# Fitting an antibody to the loops of a head decoration protein

How does an antibody grip a surface made mostly of loops, where small hydrophobic side chains lie among polar groups and exposed backbone? It must cover the greasy spots while offering partners to the polar atoms it takes out of water. This site on a bacterial head decoration protein poses that problem.

Target sequence: MENYNPDKLLAGDYPMVTDIVTILTGQNLVRGTLLGKVTATGKYIKCDSAAVDGSQSPQAILSEACDASAADKQAVVFLSGAFNQGAVTFGGADTAATHRSALRDLNIYLKSAV

Starting antibody Fv: VH: EVQLQESGPSLVKPSQTLSLTCSVTGDSITSDDWSWIRKFPGNKLEYMGYISYYGDTGYHPSLKSRISITRDTSKNQYYLQLNSVTTEDTATYYCARGAFEYWGQGTSVTVSS VL: DIVLTQSPATLSVTPGDSVSLSCRASQSVSNKLHWYQQKSHESPRLLIKYASILESGIPSRFSGSGSGTDFTLSINSVETEDFGMYFCQQNKNALLTFGGGTKLEIK

Co-folded model of the target and the binder:
Amino acid sequence: MENYNPDKLLAGDYPMVTDIVTILTGQNLVRGTLLGKVTATGKYIKCDSAAVDGSQSPQAILSEACDASAADKQAVVFLSGAFNQGAVTFGGADTAATHRSALRDLNIYLKSAV
Amino acid sequence: EVQLQESGPSLVKPSQTLSLTCSVTGDSITSDDWSWIRKFPGNKLEYMGYISYYGDTGYHPSLKSRISITRDTSKNQYYLQLNSVTTEDTATYYCARGAFEYWGQGTSVTVSS
Amino acid sequence: DIVLTQSPATLSVTPGDSVSLSCRASQSVSNKLHWYQQKSHESPRLLIKYASILESGIPSRFSGSGSGTDFTLSINSVETEDFGMYFCQQNKNALLTFGGGTKLEIK
């Protein structure tokens, strides 16, 4: 996959902090997927507000596509920054509005235009 | 439309195991997370635990030593097993889908000798 | 555990009154606070999700506000069908918890 995309995920100059996390086996995720953390294992999956395992609360944004369908995978994530909300992938029926407040508390800022 | 229905015994003796079934129609249980909640006399609600869409479980710490939540995807059912019950486990038991928009009607369970 | 404390325990009102029910969390739940109504012999009914978003089919006289630790459910001009129990619930983490409830009863 090329690193350049007209619908760029990054939106502005807010400092980004990255980390490496474990993506749970069974996930097949694209760049810009909103992630939550499963409380029992500390592993990350697509954040869906309907979840009850802890991953319903967003924690990070996936920096590059990650195919963990066969096994756990390590992946680089953004812990902070400004992001084009149209380029963020939300789980279930979630939208930017679902998670905007919680993400601002984490210094993750969703922008409506780039 | 998603529907949930609890079934199981209404009377269980102390020290026995309470076993309940939640039958789900209108959606596959592999598409969401599923929970058990109970309401005690006096209207106190307690979250008991879940089984995730990928099959893992999580339990309330006070129940962890005696609770088990399982599922059978071919029957579209999930189950509560609560071991070594006492009179303090007397409650109405509910099954619910993840966002709790959908609840079963509840099943009343009395634990007494 | 995130403890949710609801007050008052009982609220006696006349139809037409406007009321506010309080829910306080022992630690921040950001906007992950939801409100349910439960009438006698019924299952809980979701009213408000994410502190302030009205669930589809719920009358507009219900509204929610707050974030972090302090949350309010407001009912503008209580109707006779509104009497019953009201619970707050948080899903910030995997150990979901409910408040102790507020009983809304006719004066």

Binder residues are marked VH or VL, with sequential numbering along each chain. At the start, both chains gather around target Val52 and Asp53, while VL also hydrogen-bonds to target Ser49, Gln56, Ser57 and His99.

All structures and outcomes are computed, not measured, with each effect judged by comparing modelled interfaces. Each design is built on and compared with the reference, the best design so far.

## Design 1

Does VH Phe100Pro strengthen binding to the target?

Prediction: No, binding gets much weaker.

This CDR-H3 phenylalanine only grazes target Val52, yet with proline no reliable complex emerges. Losing the ring or constraining the backbone may unsettle the loop in this sequence context. The starting design remains the reference.

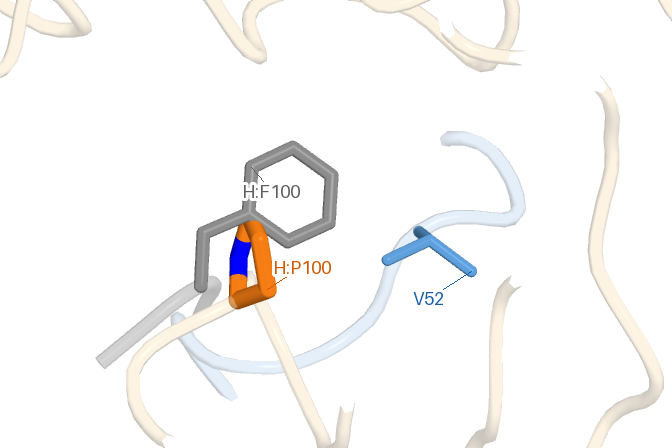
VH Phe100Pro beside target Val52, with the old side chain gray, the new one orange and the target residue blue. Here and below, any dashes link polar atoms that lie close in one sampled model; only those that persist from model to model count as bonds in the text.

## Design 2

Which label suits VL Asn31Tyr: beneficial, detrimental or neutral?

Prediction: Strongly detrimental.

The CDR-L1 asparagine brushes target Thr98 and Ser101. With tyrosine, the antibody cannot be placed confidently, perhaps because this edge lacks room for a ring. Asparagine stays.

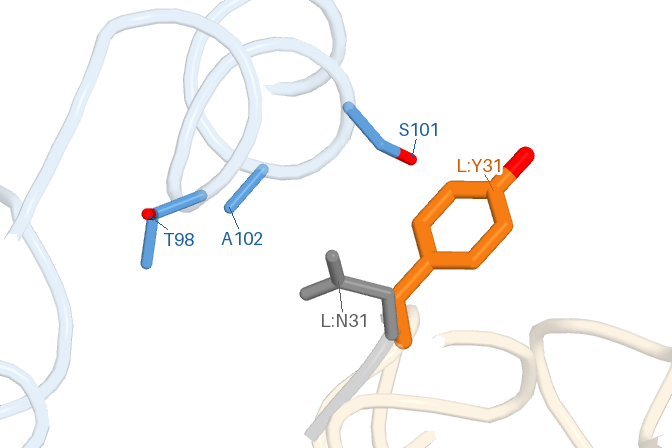
VL Asn31Tyr laid onto the reference pose, near target Thr98, Ser101 and Ala102.

## Design 3

Is VH Tyr54Lys deleterious to binding?

Prediction: Yes, severely.

This CDR-H2 tyrosine rests against target Leu24 and hydrogen-bonds to target Asp53. Lysine could in principle pair with that aspartate, but yields no dependable pose. The ring's broad packing surface probably matters, and tyrosine is kept.

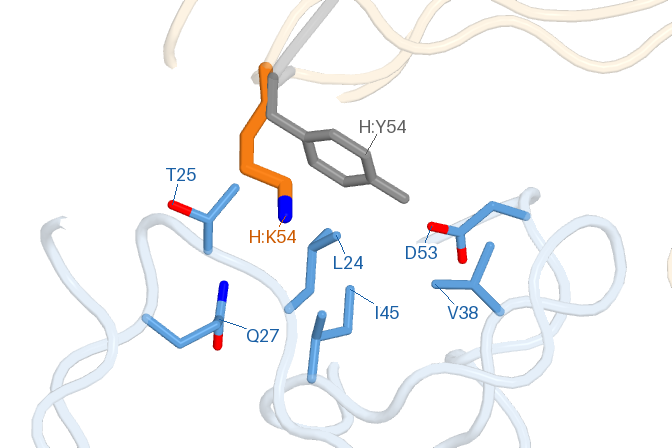
VH Tyr54Lys laid onto the reference pose, near target Leu24, Ile45 and Asp53.

## Design 4

Judge VH Glu101Ala: does binding drop?

Prediction: No, it climbs.

Neither residue at this CDR-H3 position makes lasting contact with the target, so the effect appears indirect. VL Lys32 gains packing against target Ser57 and the VL Ala94 backbone gains a hydrogen bond to target Thr39, while VL Tyr50 loses one to target Ser49. This design becomes the reference.

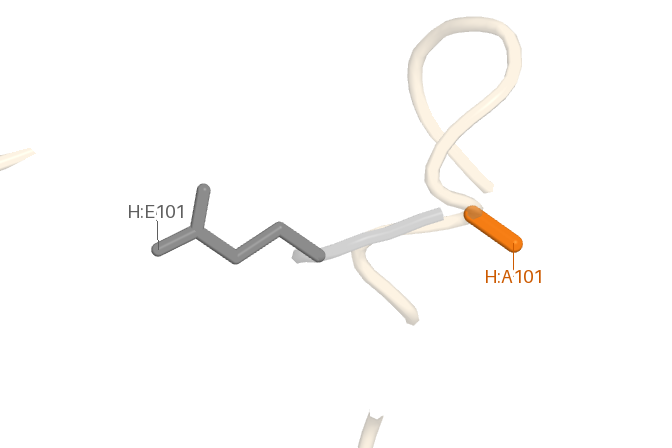
VH Glu101Ala, with the old binder laid onto the new pose and no target residue near enough to draw.

## Design 5

Is VL Lys32Ala expected to keep, gain or lose binding?

Prediction: Likely to keep it.

The CDR-L1 lysine hydrogen-bonds to the backbone of target Gln56 and lies against target Ser57. Alanine gives up these contacts, and the bond from VL Ala94 to target Thr39 also goes. Perhaps the lysine's contacts only just repay the cost of immobilizing a flexible side chain. The reference is unchanged.

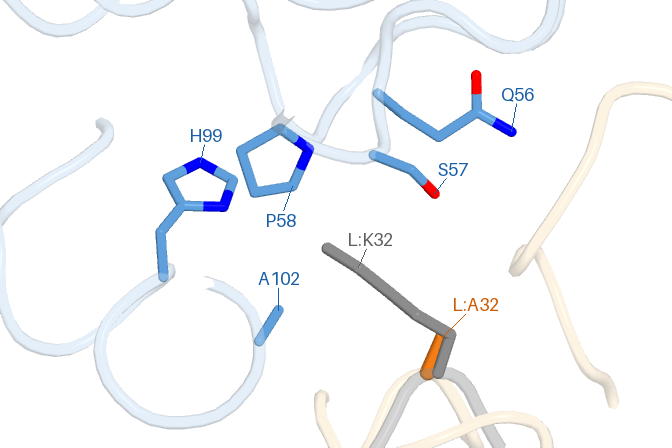
VL Lys32Ala near target Gln56, Ser57 and His99.

## Design 6

Does VH Tyr50Lys raise binding?

Prediction: It doesn't; it lowers it sharply.

This CDR-H2 tyrosine covers target Val52 and Asp53. Lysine leaves the complex uncertain, plausibly because a slender, charged chain cannot shield valine as a ring does. Tyrosine stays.

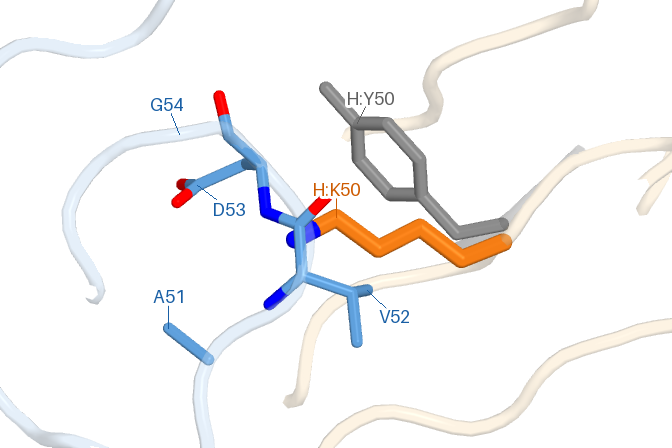
VH Tyr50Lys laid onto the reference pose, near target Val52 and Asp53.

## Design 7

Is VH Tyr50Asp/VL Leu95Tyr beneficial, detrimental or neutral?

Prediction: Strongly detrimental.

Aspartate removes the ring over target Val52 and brings negative charge toward target Asp53. In CDR-L3, tyrosine enlarges a residue that scarcely reaches that valine. No convincing pose results, and the blame cannot be divided. Neither replacement is kept.

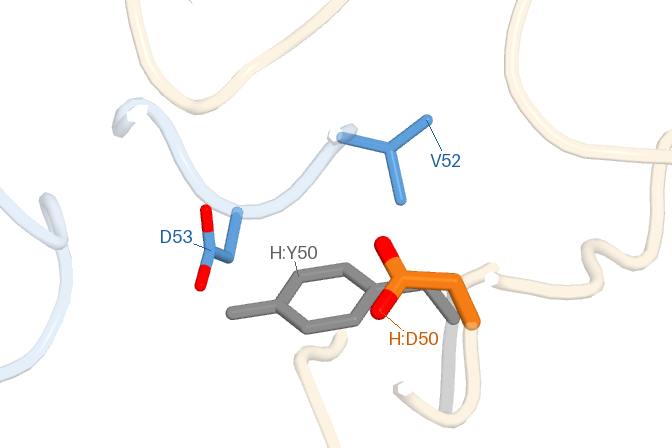
VH Tyr50Asp laid onto the reference pose, beside target Val52 and Asp53.

## Design 8

Is VH Asp32His deleterious to binding?

Prediction: No, it is advantageous.

The CDR-H1 aspartate skims target Ala50, and histidine has no persistent target contact, so contacts do not explain the gain. Removing negative charge near an acid-bearing target loop is one possibility. VH His32 joins VH Ala101 in the reference.

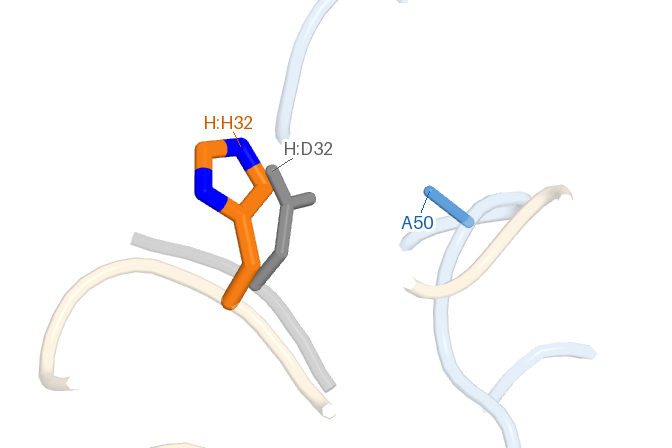
VH Asp32His near target Ala50.

## Design 9

Judge VH Tyr54Ala/Phe100Leu: does binding drop?

Prediction: Yes, it drops steeply.

In the reference, VH Tyr54 lies against target Leu24 and Ile45 and hydrogen-bonds to target Asp53. Alanine loses all of this, while leucine in CDR-H3 loses a faint touch on target Val52. The missing tyrosine is the likelier cause, though this pair does not isolate it. Both replacements are discarded.

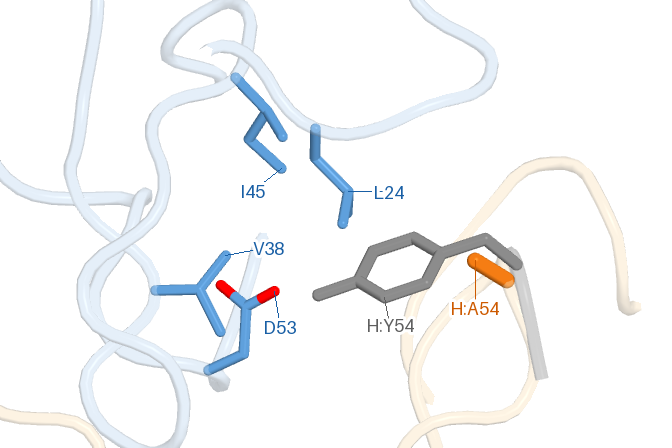
VH Tyr54Ala near target Leu24, Val38, Ile45 and Asp53.

## Design 10

Should we expect VH Tyr50Arg to keep, gain or lose binding?

Prediction: Likely to lose a great deal.

Arginine offers a flat, positive group where tyrosine meets target Val52 and Asp53, but no trustworthy complex forms. Every charged residue tried here fares badly, suggesting a need for neutral packing surface. The reference stands.

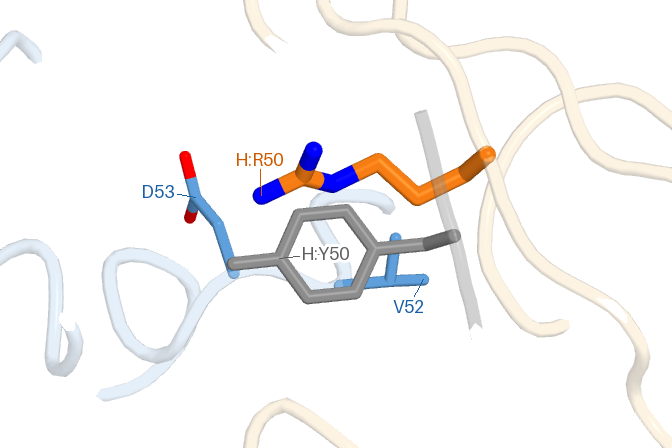
VH Tyr50Arg beside target Val52 and Asp53.

## Design 11

Does VH Asp33Met raise binding?

Prediction: It doesn't; it lowers it greatly.

The CDR-H1 aspartate hydrogen-bonds to the backbone of target Val52, despite the like charge of target Asp53 nearby. Methionine retains packing on target Ala51 and Val52 and extends it to Asp53, but loses that bond. Contacts shift elsewhere too: VH Phe100 settles against target Ser49 and Ala50, while VH Tyr53 releases target Gln27. The backbone bond seems worth more than added packing, and aspartate stays.

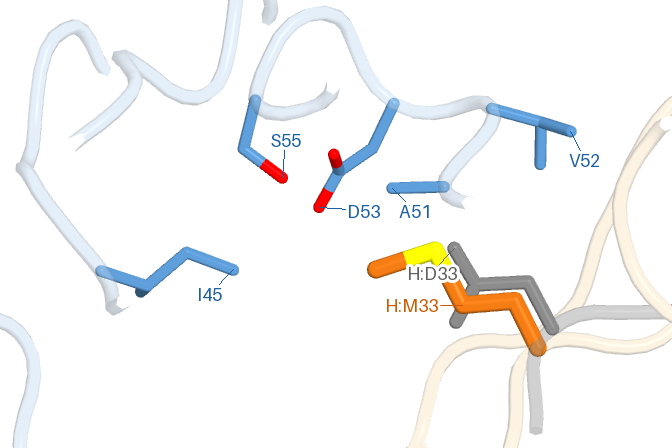
VH Asp33Met near target Ala51, Val52 and Asp53.

## Design 12

Does VH Ser52Lys strengthen binding?

Prediction: No, binding gets weaker.

The CDR-H2 serine hardly touches target Asp53, whereas lysine presses against it and forms a salt bridge. However, VH Asp33 loses its hydrogen bond and packing with target Val52. That loss may outweigh both the salt bridge and the other new contacts, such as VH Tyr47 against the valine. Serine is retained.

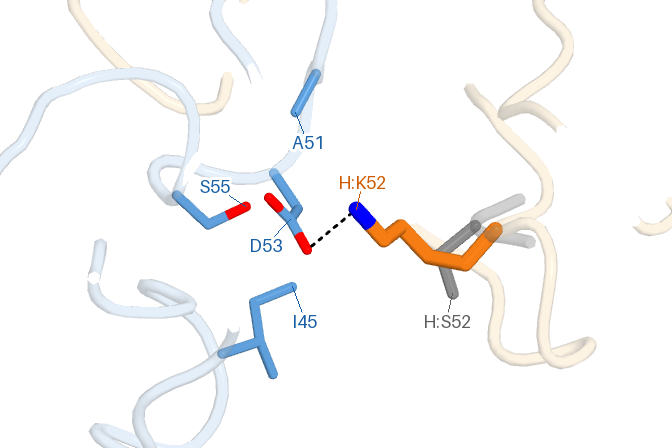
VH Ser52Lys near target Ile45, Ala51, Asp53 and Ser55.

## Design 13

Which label fits VH Ser35Phe: beneficial, detrimental or neutral?

Prediction: Strongly detrimental.

This CDR-H1 serine just reaches target Val52. Phenylalanine is chemically compatible with valine, yet the antibody finds no reliable placement. The ring probably crowds the residues already surrounding that valine, and it is not carried forward.

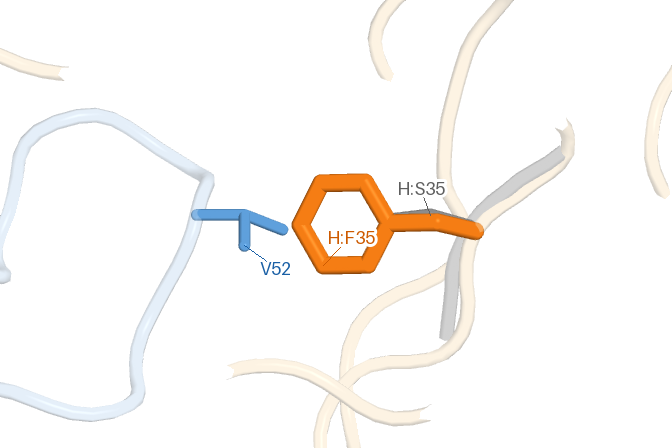
VH Ser35Phe laid onto the reference pose, beside target Val52.

## Design 14

Is VH Ser52Leu deleterious to binding?

Prediction: Yes, severely.

Leucine turns serine's glancing contact with target Asp53 into packing, but VH Tyr54 loses its hydrogen bond to that aspartate. VL contacts also rearrange, with VL Ala94 no longer resting on target Thr39. Covering a carboxylate with hydrocarbon while removing its polar partner is probably costly. The reference keeps serine.

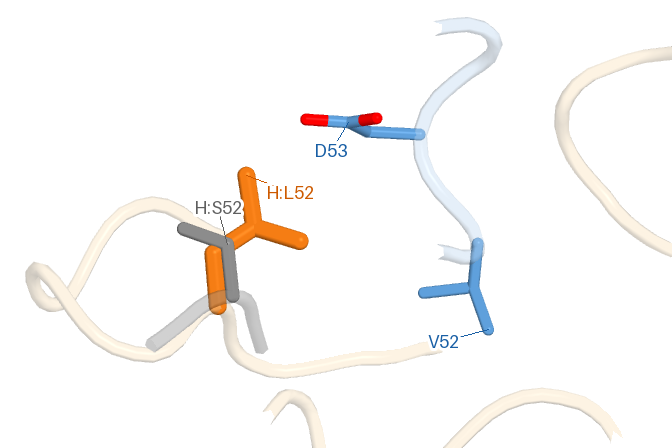
VH Ser52Leu beside target Val52 and Asp53.

## Design 15

Judge VH Ala99Leu: does binding drop?

Prediction: No, it holds steady.

Both residues at this CDR-H3 position sit against target Ala50, and the leucine design adds a backbone-to-backbone hydrogen bond with it. The larger side chain apparently fits, but the added bond brings no clear benefit. Alanine stays.

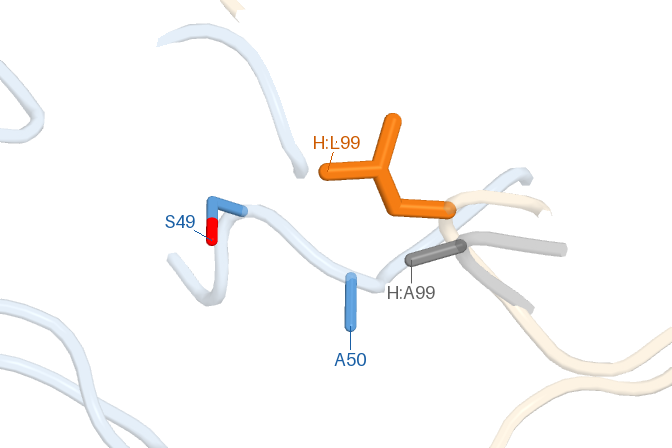
VH Ala99Leu beside target Ser49 and Ala50.

## Design 16

Is VH Asp56Leu/Phe100Pro expected to keep, gain or lose binding?

Prediction: Likely to gain binding.

In CDR-H2, leucine reaches target Thr41, whose methyl group suits a hydrophobic neighbor; aspartate has no stable contact. In CDR-H3, proline gives up a slight touch on target Val52. VL Asn91 gains hydrogen bonds to the backbone of target Ser49 and Ala51, while VL Tyr50 loses its bond to that serine's backbone and VH Ala99 its packing on target Ala50.

The same proline fares very badly alone in Design 1. Leucine or the intervening replacements may accommodate it, but neither new residue can be credited separately. Both enter the reference.

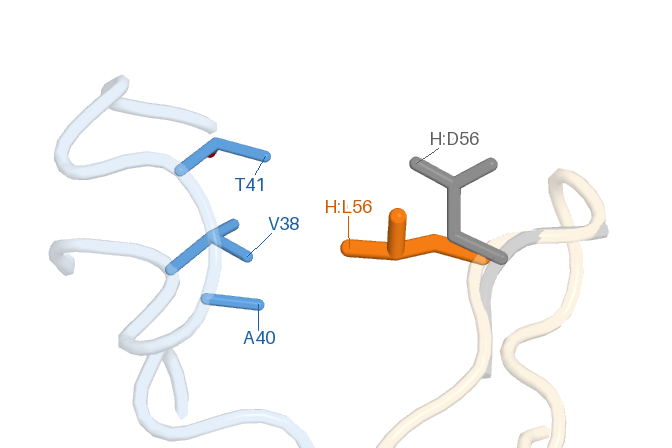
VH Asp56Leu near target Val38, Ala40 and Thr41.

## Design 17

Does VH Ser52Asp raise binding?

Prediction: It doesn't; it lowers it.

Where serine only brushes target Asp53, aspartate pushes a like charge against it. VH Tyr54 loses its hydrogen bond there, though it gains packing on target Gln27. Repulsion may contribute, but positive, hydrophobic and negative replacements all lose, suggesting that size is the shared problem. Serine stays.

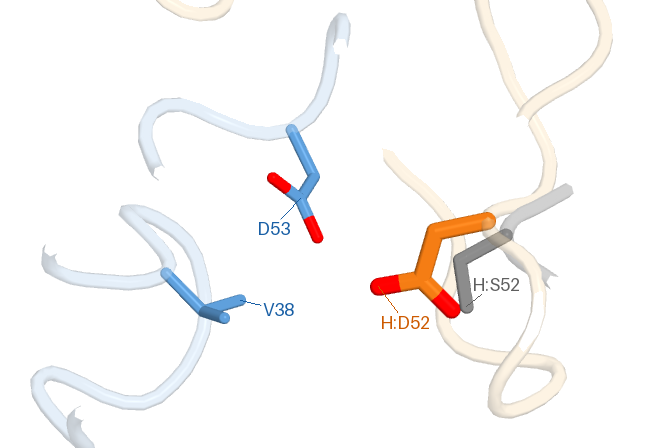
VH Ser52Asp near target Val38 and Asp53.

## What the predictions favor

The best overall is Design 16, carrying VH Asp32His/Asp56Leu/Phe100Pro/Glu101Ala with VL unchanged. Its interface is confidently modelled, and it is predicted to bind far better than the start.

Final sequences: VH: EVQLQESGPSLVKPSQTLSLTCSVTGDSITSHDWSWIRKFPGNKLEYMGYISYYGLTGYHPSLKSRISITRDTSKNQYYLQLNSVTTEDTATYYCARGAPAYWGQGTSVTVSS VL: DIVLTQSPATLSVTPGDSVSLSCRASQSVSNKLHWYQQKSHESPRLLIKYASILESGIPSRFSGSGSGTDFTLSINSVETEDFGMYFCQQNKNALLTFGGGTKLEIK

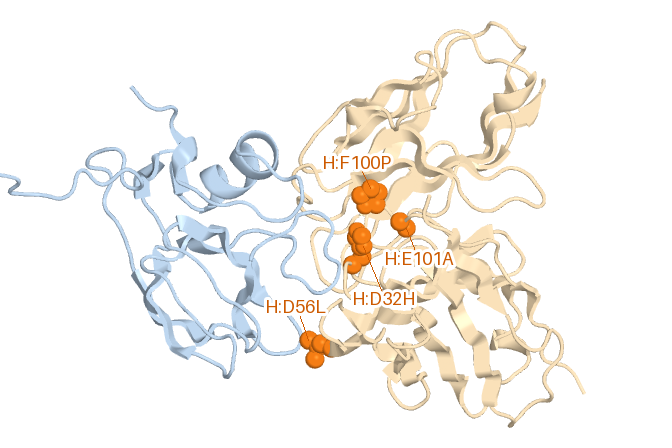
The final complex, with the target pale blue, the binder pale orange and side chains that differ from the start as orange spheres.

The predictions favor an interface centered on target Val52 and Asp53. It calls for an aromatic ring at VH Tyr50, a ring with a hydroxyl at VH Tyr54, and a short hydrogen-bond acceptor at VH Asp33. Beside them, VH Ser35 and Ser52 are best left small. The backbone of VL Asn91 to Asn93 holds target Gln56 and Ser57, and VL Leu96 meets target Val52, although these binder positions are untested.

Predicted gains lie around this core. Each improving design removes an acidic residue with little or no target contact, at VH position 32, 56 or 101, though charge is not established as the cause. VH Leu56 and Pro100 are supported only as a pair, while VL Lys32 tolerates alanine and VH Ala99 tolerates leucine.

The predictions argue against replacing the core tyrosines with charged residues, adding bulk at VH Ser35, VH Ser52 or VL Asn31, and trading the core's hydrogen bonds for extra packing or a salt bridge.